Interviewer: The binder covers a patch of loops and strands, edged by helix, on the sporulation-specific cell division protein SsgB from Pseudonocardia.

The target sequence is: MNEIQTVLHPYPLTGGRVYPPMQVILTWRPTRPHEITLAAGRTSWVFARDLLAAGLDAPAGLGDVSILPDLAAEEERVELVLSAPSGRMALPLPVDALRTLLAATWDIVPAGAEARVWEAAWTDGMFPAGGAQ

The starting minibinder, 65 residues long, is: GSTAERLMRAAGLDPDDRELRRAYRRFIRRFFRENGLSPNAPPSEHPDLFAELYYEARDFLAERA

Co-folded model of the target and the binder:
Amino acid sequence: MNEIQTVLHPYPLTGGRVYPPMQVILTWRPTRPHEITLAAGRTSWVFARDLLAAGLDAPAGLGDVSILPDLAAEEERVELVLSAPSGRMALPLPVDALRTLLAATWDIVPAGAEARVWEAAWTDGMFPAGGAQ
Amino acid sequence: GSTAERLMRAAGLDPDDRELRRAYRRFIRRFFRENGLSPNAPPSEHPDLFAELYYEARDFLAERA
């Protein structure tokens, strides 16, 4: 057990239309503690764990990923906007599920401790000895 | 809870205050109307406007604290 996953079934938004629910899997691995991977169908996005955390509280964005709180929703919800060469898609996601995912990752590698995981991996020989060059 | 309720609590306001909730709903409706937004427009259709709405909502609530 080393990775943490959350599986959600949001109703995607593209081109002003709402589509039937699709499976979306968010994955975090302790060996890459800065990153969240989101898989939707055949496409995946990798973005900062810190970006996800910031986006639950306020609008946030970097590169192909932005996060917008939904101020009109009765339950705490964000829209995760994902860009790819094929187009742009938005996923309305419940904040409770995302906060639970983040909390589980922080129990393993706290926010701000990611560099120590990297340095420990180097000293344990997790990566090839090329770093000594 | 909701993002609106979280912002109300962060401003030191009671989310169960009926006058506050009514004022907040009027603020939201006014913002949508002034910006030509459909009443059910999702944030992702107008990302810059909804980012602006977030900060204006925070300011609106801070004025009432």
């Amino acid at each position: 057990m080393n990775e943490i996953q959350t599986v959600l079934h949001p109703y995607p938004l593209t081109g002003g239309r709402v589509y039937p629910p699709m499976q979306v899997i968010l994955t975090w691995r302790p060996t890459r503690p800065h990153e969240i991977t989101l898989a939707a169908g055949r496409t995946s996005w990798v973005f900062a764990r810190d970006l996800l955390a910031a986006g639950l509280d306020a609008p946030a964005g970097l590169g192909d990923v932005s996060i917008l709180p939904d101020l009109a929703a009765e339950e705490e919800r964000v829209e995760l906007v994902l860009s790819a060469p094929s187009g742009r898609m938005a996923l309305p996601l419940p904040v409770d599920a995302l906060r639970t995912l983040l909390a589980a990752t922080w129990d393993i590698v706290p926010a701000g401790a990611e560099a120590r995981v990297w340095e420990a991996a180097w000293t344990d020989g997790m990566f090839p000895a090329g770093g000594a060059q | 809870g909701s993002t609106a309720e979280r912002l109300m609590r962060a401003a030191g306001l009671d989310p169960d205050d009926r006058e506050l909730r009514r004022a907040y709903r009027r603020f939201i409706r006014r913002f949508f109307r002034e910006n030509g937004l459909s009443p059910n427009a999702p944030p992702s259709e107008h990302p810059d406007l909804f980012a602006e709405l977030y900060y204006e909502a925070r300011d609106f609530l801070a004025e009432r604290a």

What does that surface offer?

Designer: It mixes the nonpolar Leu13, Pro59, Leu68 and Leu71 with the acidic Asp57, Asp70, Glu76 and Glu79. The binder meets it with its N-terminal end, helix 3 and the loop preceding that helix. All structures and shifts in binding here are computed predictions, unconfirmed by measurement. Each candidate is compared with the template, the best design so far.

Interviewer: Which direction does binding move with R6N, S44Y, A51Y and Y54V?

Designer: Sharply downward, in the prediction. In the template, binder Arg6 and Tyr54 hydrogen-bond to the backbone of target Asp57, Ser44 bonds to target Glu79, and Ala51 rests on target Pro59. The candidate has no reliable placement, so blame cannot be divided.

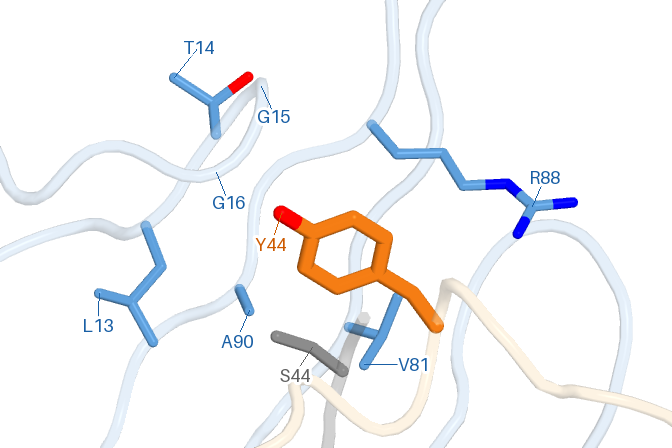
S44Y near target Leu13, Val81 and Arg88, with the old side chain gray, the new one orange and target residues blue. Only one of the repeated predictions is pictured each time, with dashes for its possible hydrogen bonds; the description keeps to bonds found in a majority of the models.

Interviewer: Which better describes G1D with P47W, a stronger binder than the template or a weaker one?

Designer: Neither; predicted binding is about equal, so the template stays. Binder Asp1 keeps glycine's backbone hydrogen bond to target Glu76. Binder Trp47 adds target Pro59 and Ser66 to proline's contact with Leu68, but the preceding loop loses packing, perhaps cancelling the gain.

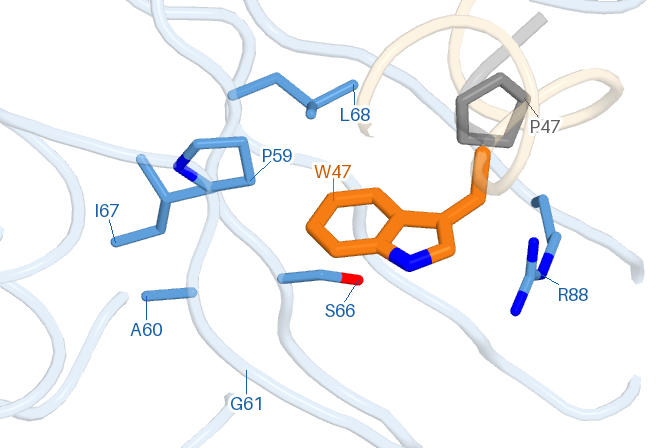
P47W near target Pro59, Ser66 and Leu68.

Interviewer: True or false: S2I with P43R would cost some binding.

Designer: True, and the predicted loss is large. Binder Ser2 only grazes the target, while Pro43 lies against target Leu68, Asp70 and Glu79. Arginine might seem suited to those acids, but no dependable complex emerges to explain the result.

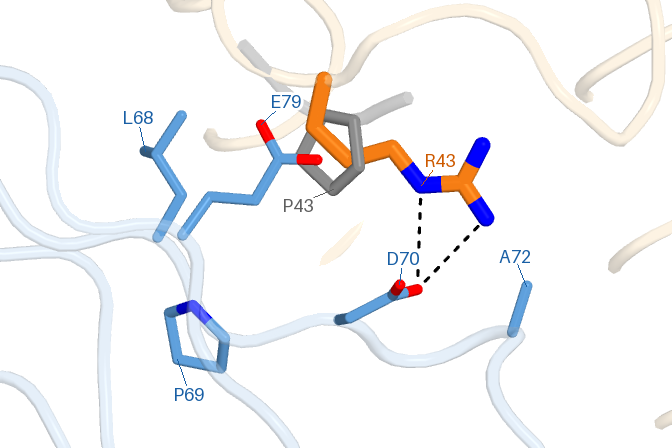
P43R near target Leu68, Asp70 and Glu79.

Interviewer: Does P42R weaken or strengthen the association?

Designer: It strengthens it in the model. Binder Pro42 touches target Leu13; arginine keeps that contact and adds salt bridges to target Asp70 and Glu79. Its long chain and positive tip appear to suit a leucine beside acids. This becomes the template.

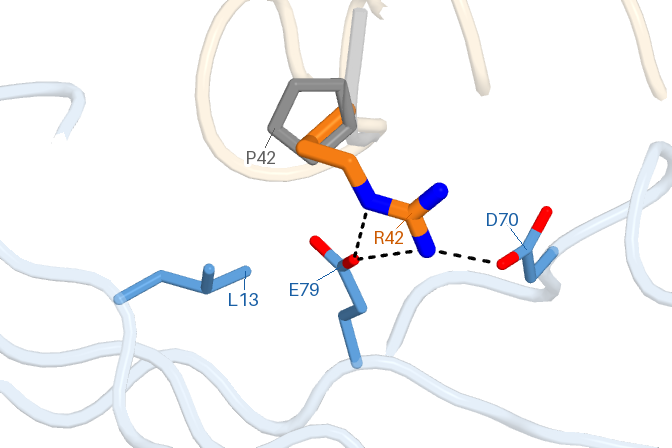
P42R with target Leu13, Asp70 and Glu79.

Interviewer: Is the combination of R6D, P43A, A51V and Y55H an upgrade or a downgrade?

Designer: A steep predicted downgrade, with no trustworthy bound structure. Binder Arg6 forms a salt bridge with target Glu76, which aspartate would plausibly repel. The other changes alter residues lying against target Leu68 and Pro59, so charge may be only part of it.

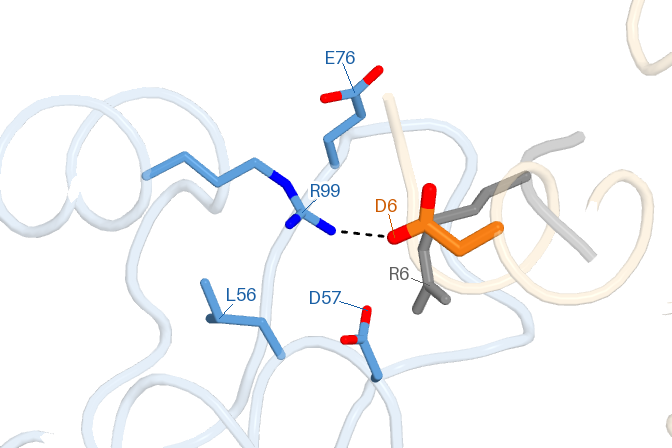
R6D near target Asp57, Glu76 and Arg99.

Interviewer: Should T3R, R6K, S44D and A51L together be considered a downgrade?

Designer: Yes, a severe one by prediction, and the binder's position is uncertain. Lysine keeps the charge of binder Arg6 but may not reproduce its hydrogen bonds, while binder Asp44 puts an acid where serine bonds to target Glu79. Packing on target Leu71 and Pro59 could suffer too.

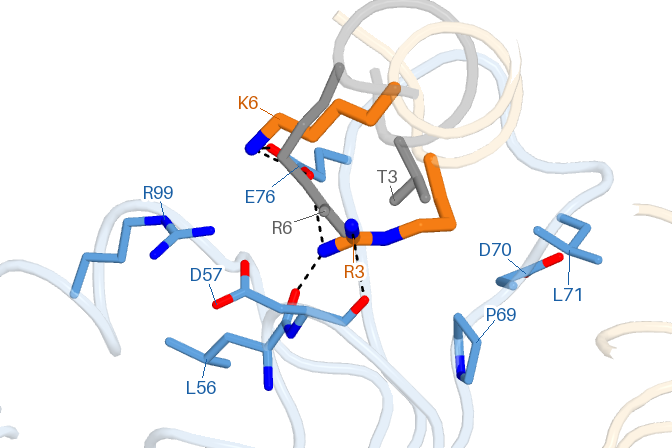
T3R and R6K near target Asp57, Leu71 and Glu76.

Interviewer: Which way does binding go with Y24K, R42A, A51L and Y54F?

Designer: Far downward, as modelled. Binder position 42 can no longer form salt bridges, and Phe54 lacks the hydroxyl that bonds to the backbone of target Asp57. Both are plausible causes, but there is no credible complex to inspect.

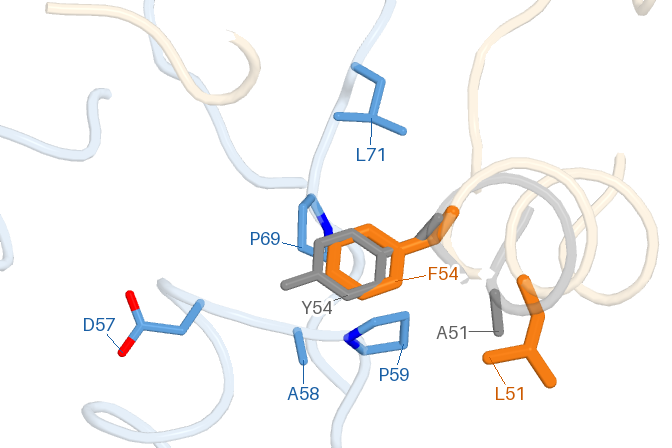
Y54F and A51L near target Asp57, Pro59 and Leu71.

Interviewer: Is the E45D candidate a stronger binder or a weaker one?

Designer: Neither; it is expected to bind similarly. Either acid only brushes target Gly16, so shortening the side chain seems to matter little here. The template keeps Glu45.

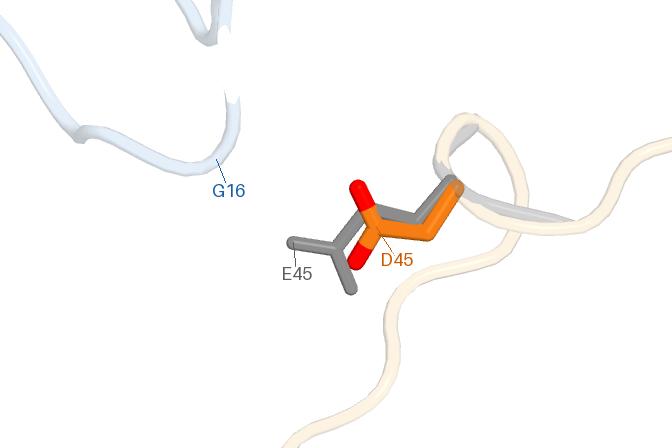
E45D beside target Gly16.

Interviewer: True or false: S2K with L53D would sacrifice binding.

Designer: True, a great deal of predicted binding. Binder Leu53 sits against target Leu71, which aspartate hardly reaches, and a charged group is probably a poor partner for leucine. Binder residue 2 also moves from target Glu74 to Glu76, and binder Gly1 loses its backbone bond, so either change may contribute.

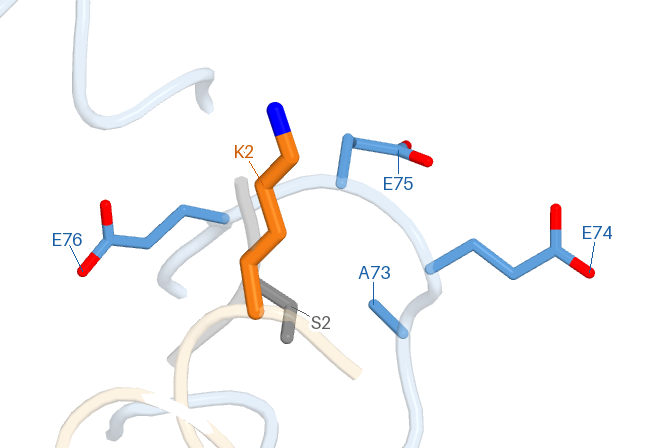
S2K near target Glu74, Glu75 and Glu76.

Interviewer: Do P43L, S44A, P47I and A57M weaken or strengthen the association?

Designer: They strengthen it in the prediction, and all are carried forward. Binder Leu43 retains contact with target Leu68 and Glu79. Binder Ala44 trades serine's bonds to target Glu79 for packing on Val81 and a backbone bond to Arg88. Binder Ile47 reaches target Ser66 and Val81 as well as Leu68, while Met57 has no steady partner.

Elsewhere, binder Tyr24 gains a bond to the backbone of target Leu71, and Arg42 loses its bridge to target Asp70. Broader nonpolar coverage of the strands may explain the gain, though no change is isolated.

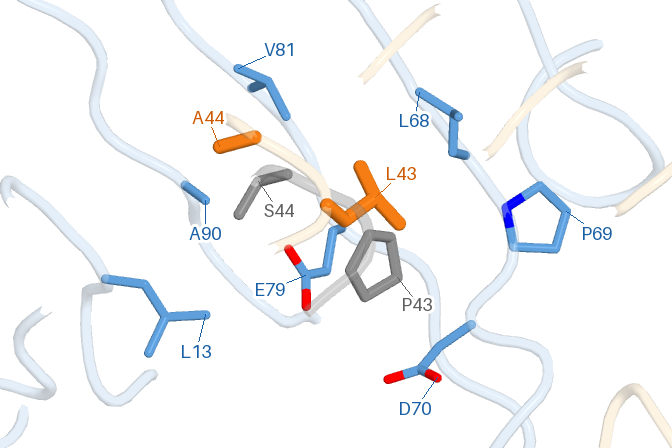
S44A and P43L near target Leu68, Glu79 and Val81.

Interviewer: Is L20A with I47P an upgrade or a downgrade?

Designer: A large computed downgrade. Binder residue 47 leaves target Ser66, Leu68 and Val81 for Arg88, the binder shifts, and its Leu43 and Ala44 lose packing. Binder Leu20 has no lasting target contact, though trimming it could affect the fold.

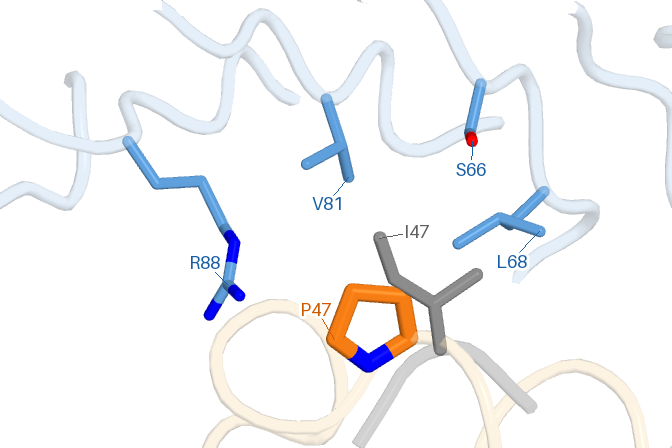
I47P near target Ser66, Leu68, Val81 and Arg88.

Interviewer: I would like to know whether Y24F with I47P counts as a downgrade.

Designer: Yes, a large one in the model. Binder Pro47 again gives up isoleucine's contacts, Phe24 cannot make tyrosine's bond to target Leu71, and Arg6 loses its hold on target Asp57. The recurrence casts suspicion on proline in this template, although it never comes alone.

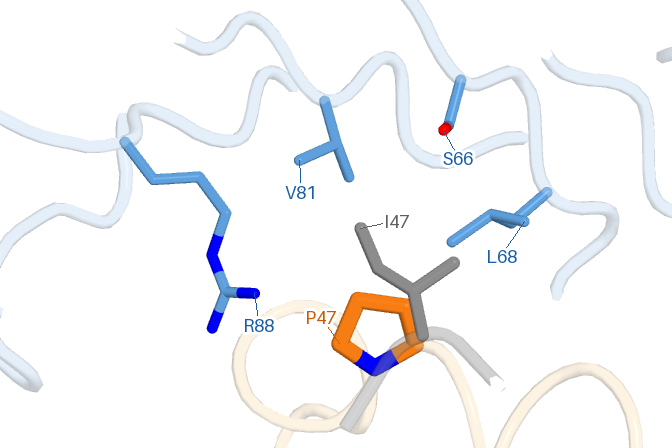
I47P with target Ser66, Leu68, Val81 and Arg88.

Interviewer: Where does binding move with A4K and R6N?

Designer: Steeply downward, by prediction. Where alanine only skims target Leu71, binder Lys4 contacts it and Glu76, and bonds to the backbone of target Ala73 and Glu74. But binder Asn6 loses arginine's hydrogen bonds and salt bridge, and the binder shifts. The new contacts apparently cannot replace that anchor.

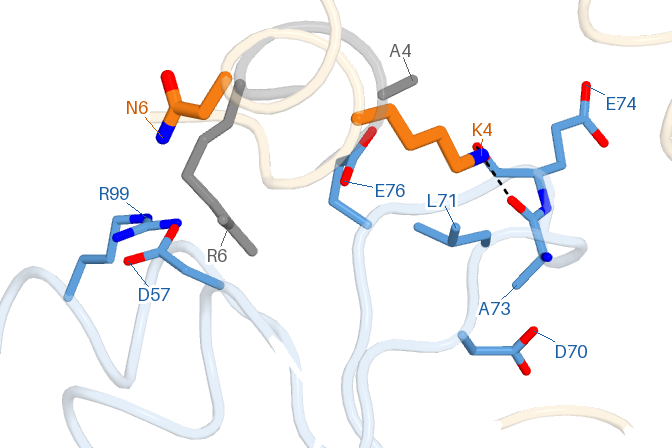
R6N and A4K near target Asp57, Glu74 and Glu76, with the old binder laid onto the new pose.

Interviewer: Does R58A make a stronger binder or a weaker one?

Designer: A much weaker one, as computed. Neither side chain steadily touches the target, so direct contacts do not explain it. Binder Arg6 swaps its backbone bond and packing with target Asp57 for a salt bridge, and Ala44 leaves target Val81, suggesting an indirect effect.

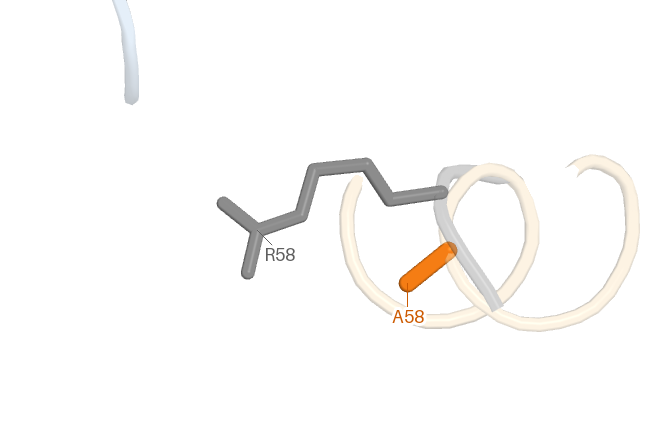
R58A, with no target residue close enough to be drawn.

Interviewer: True or false: T3V with F50G would cost binding.

Designer: False; it gains predicted binding and becomes the template. Binder Thr3 touches target Pro69, and the similarly sized, nonpolar valine also meets target Asp70 and Glu76. Binder residue 50 scarcely reaches target Leu68 in either form.

The binder's loop contacts also change: Glu45 engages target Leu13 and the Gly16 backbone, Ala44 moves from target Val81 to Glu79, and Leu43 loses its packing. Removing the ring may let the loop resettle, but either change could deserve the credit.

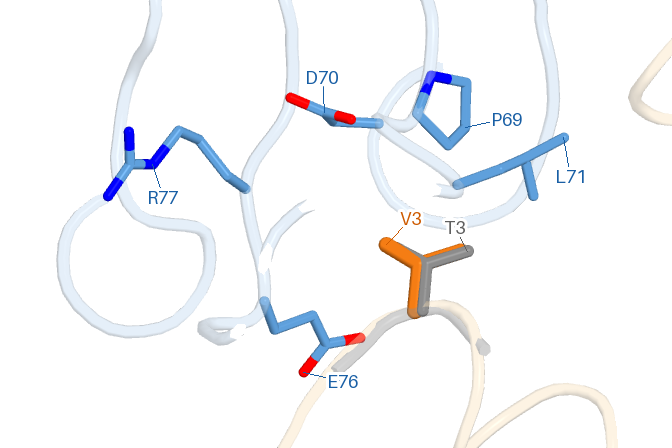
T3V near target Pro69, Asp70 and Glu76.

Interviewer: Do R42K, A44L, G50R and Y55F weaken or strengthen the association?

Designer: They greatly weaken it in the model, leaving no convincing placement. Binder Arg42 and Ala44 both meet target Glu79, Gly50 lies near target Leu68, and Tyr55 rests on target Pro59. Added bulk at 44 and 50 might crowd the strands.

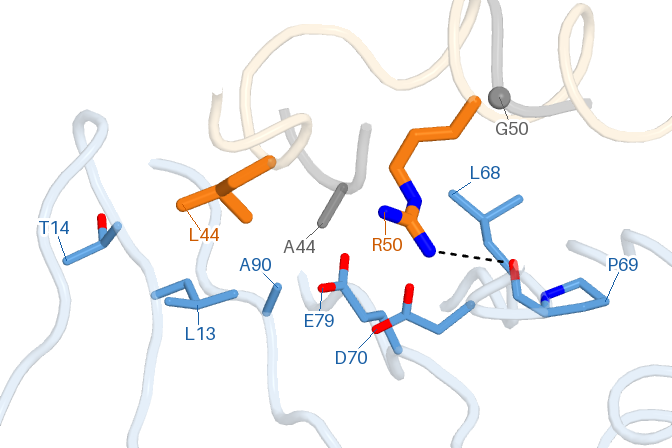
A44L and G50R near target Leu13, Leu68 and Glu79.

Interviewer: Is G1L with G50R an upgrade or a downgrade?

Designer: A major predicted downgrade, again with the complex unresolved. Binder Arg50, shared with the previous candidate, may fit poorly beside target Leu68. Replacing binder Gly1 could also disturb its backbone bond to target Glu76, although aspartate preserves that bond in an earlier candidate.

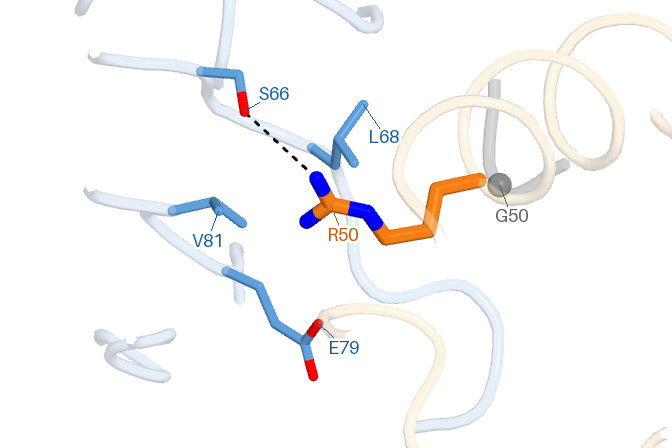
G50R near target Ser66, Leu68 and Val81.

Interviewer: Which design is best overall?

Designer: The one carrying T3V, P42R, P43L, S44A, P47I, F50G and A57M. It is predicted to bind far better than the start, with a confidently modelled interface.

Its sequence is: GSVAERLMRAAGLDPDDRELRRAYRRFIRRFFRENGLSPNARLAEHIDLGAELYYEMRDFLAERA

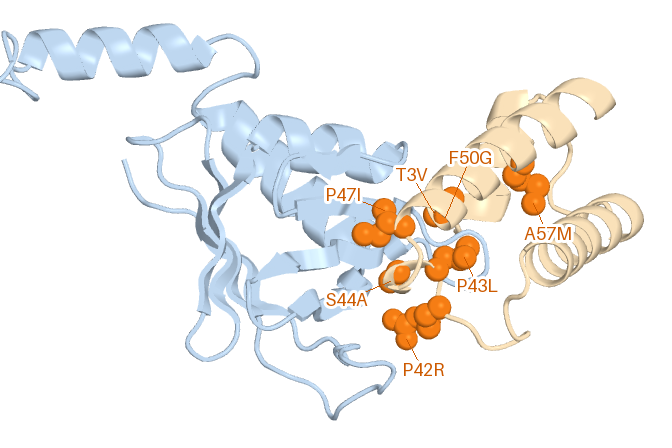
The final complex, with the target pale blue, the binder pale orange and side chains that differ from the start as orange spheres.

Interviewer: What does this target want from a binder?

Designer: The predictions favor arginines facing its acids: binder Arg6 pairs with target Glu76 and bonds to the backbone of Leu56 and Asp57, while binder Arg42 pairs with target Glu79. Only Arg42 has its benefit shown by a lone change. They also favor tyrosines at binder positions 24 and 54, whose rings provide packing while their hydroxyls reach target backbone.

Nonpolar contacts carry much of the rest. Binder Val3 meets target Pro69, Ile28 and Leu53 cover target Leu71, Ile47 meets target Val81, and Ala51 and Tyr55 rest on target Pro59. The favored binder is small at 44 and 50, and adds hydrogen bonds through Gly1 and Glu45.

The predictions disfavor replacing binder Arg6, returning 47 to proline, or placing aspartate at 53, arginine at 43 or 50, or bulk at 51, though all these warnings come from combined changes. They also favor keeping binder Arg58, which appears to matter without steadily touching the target.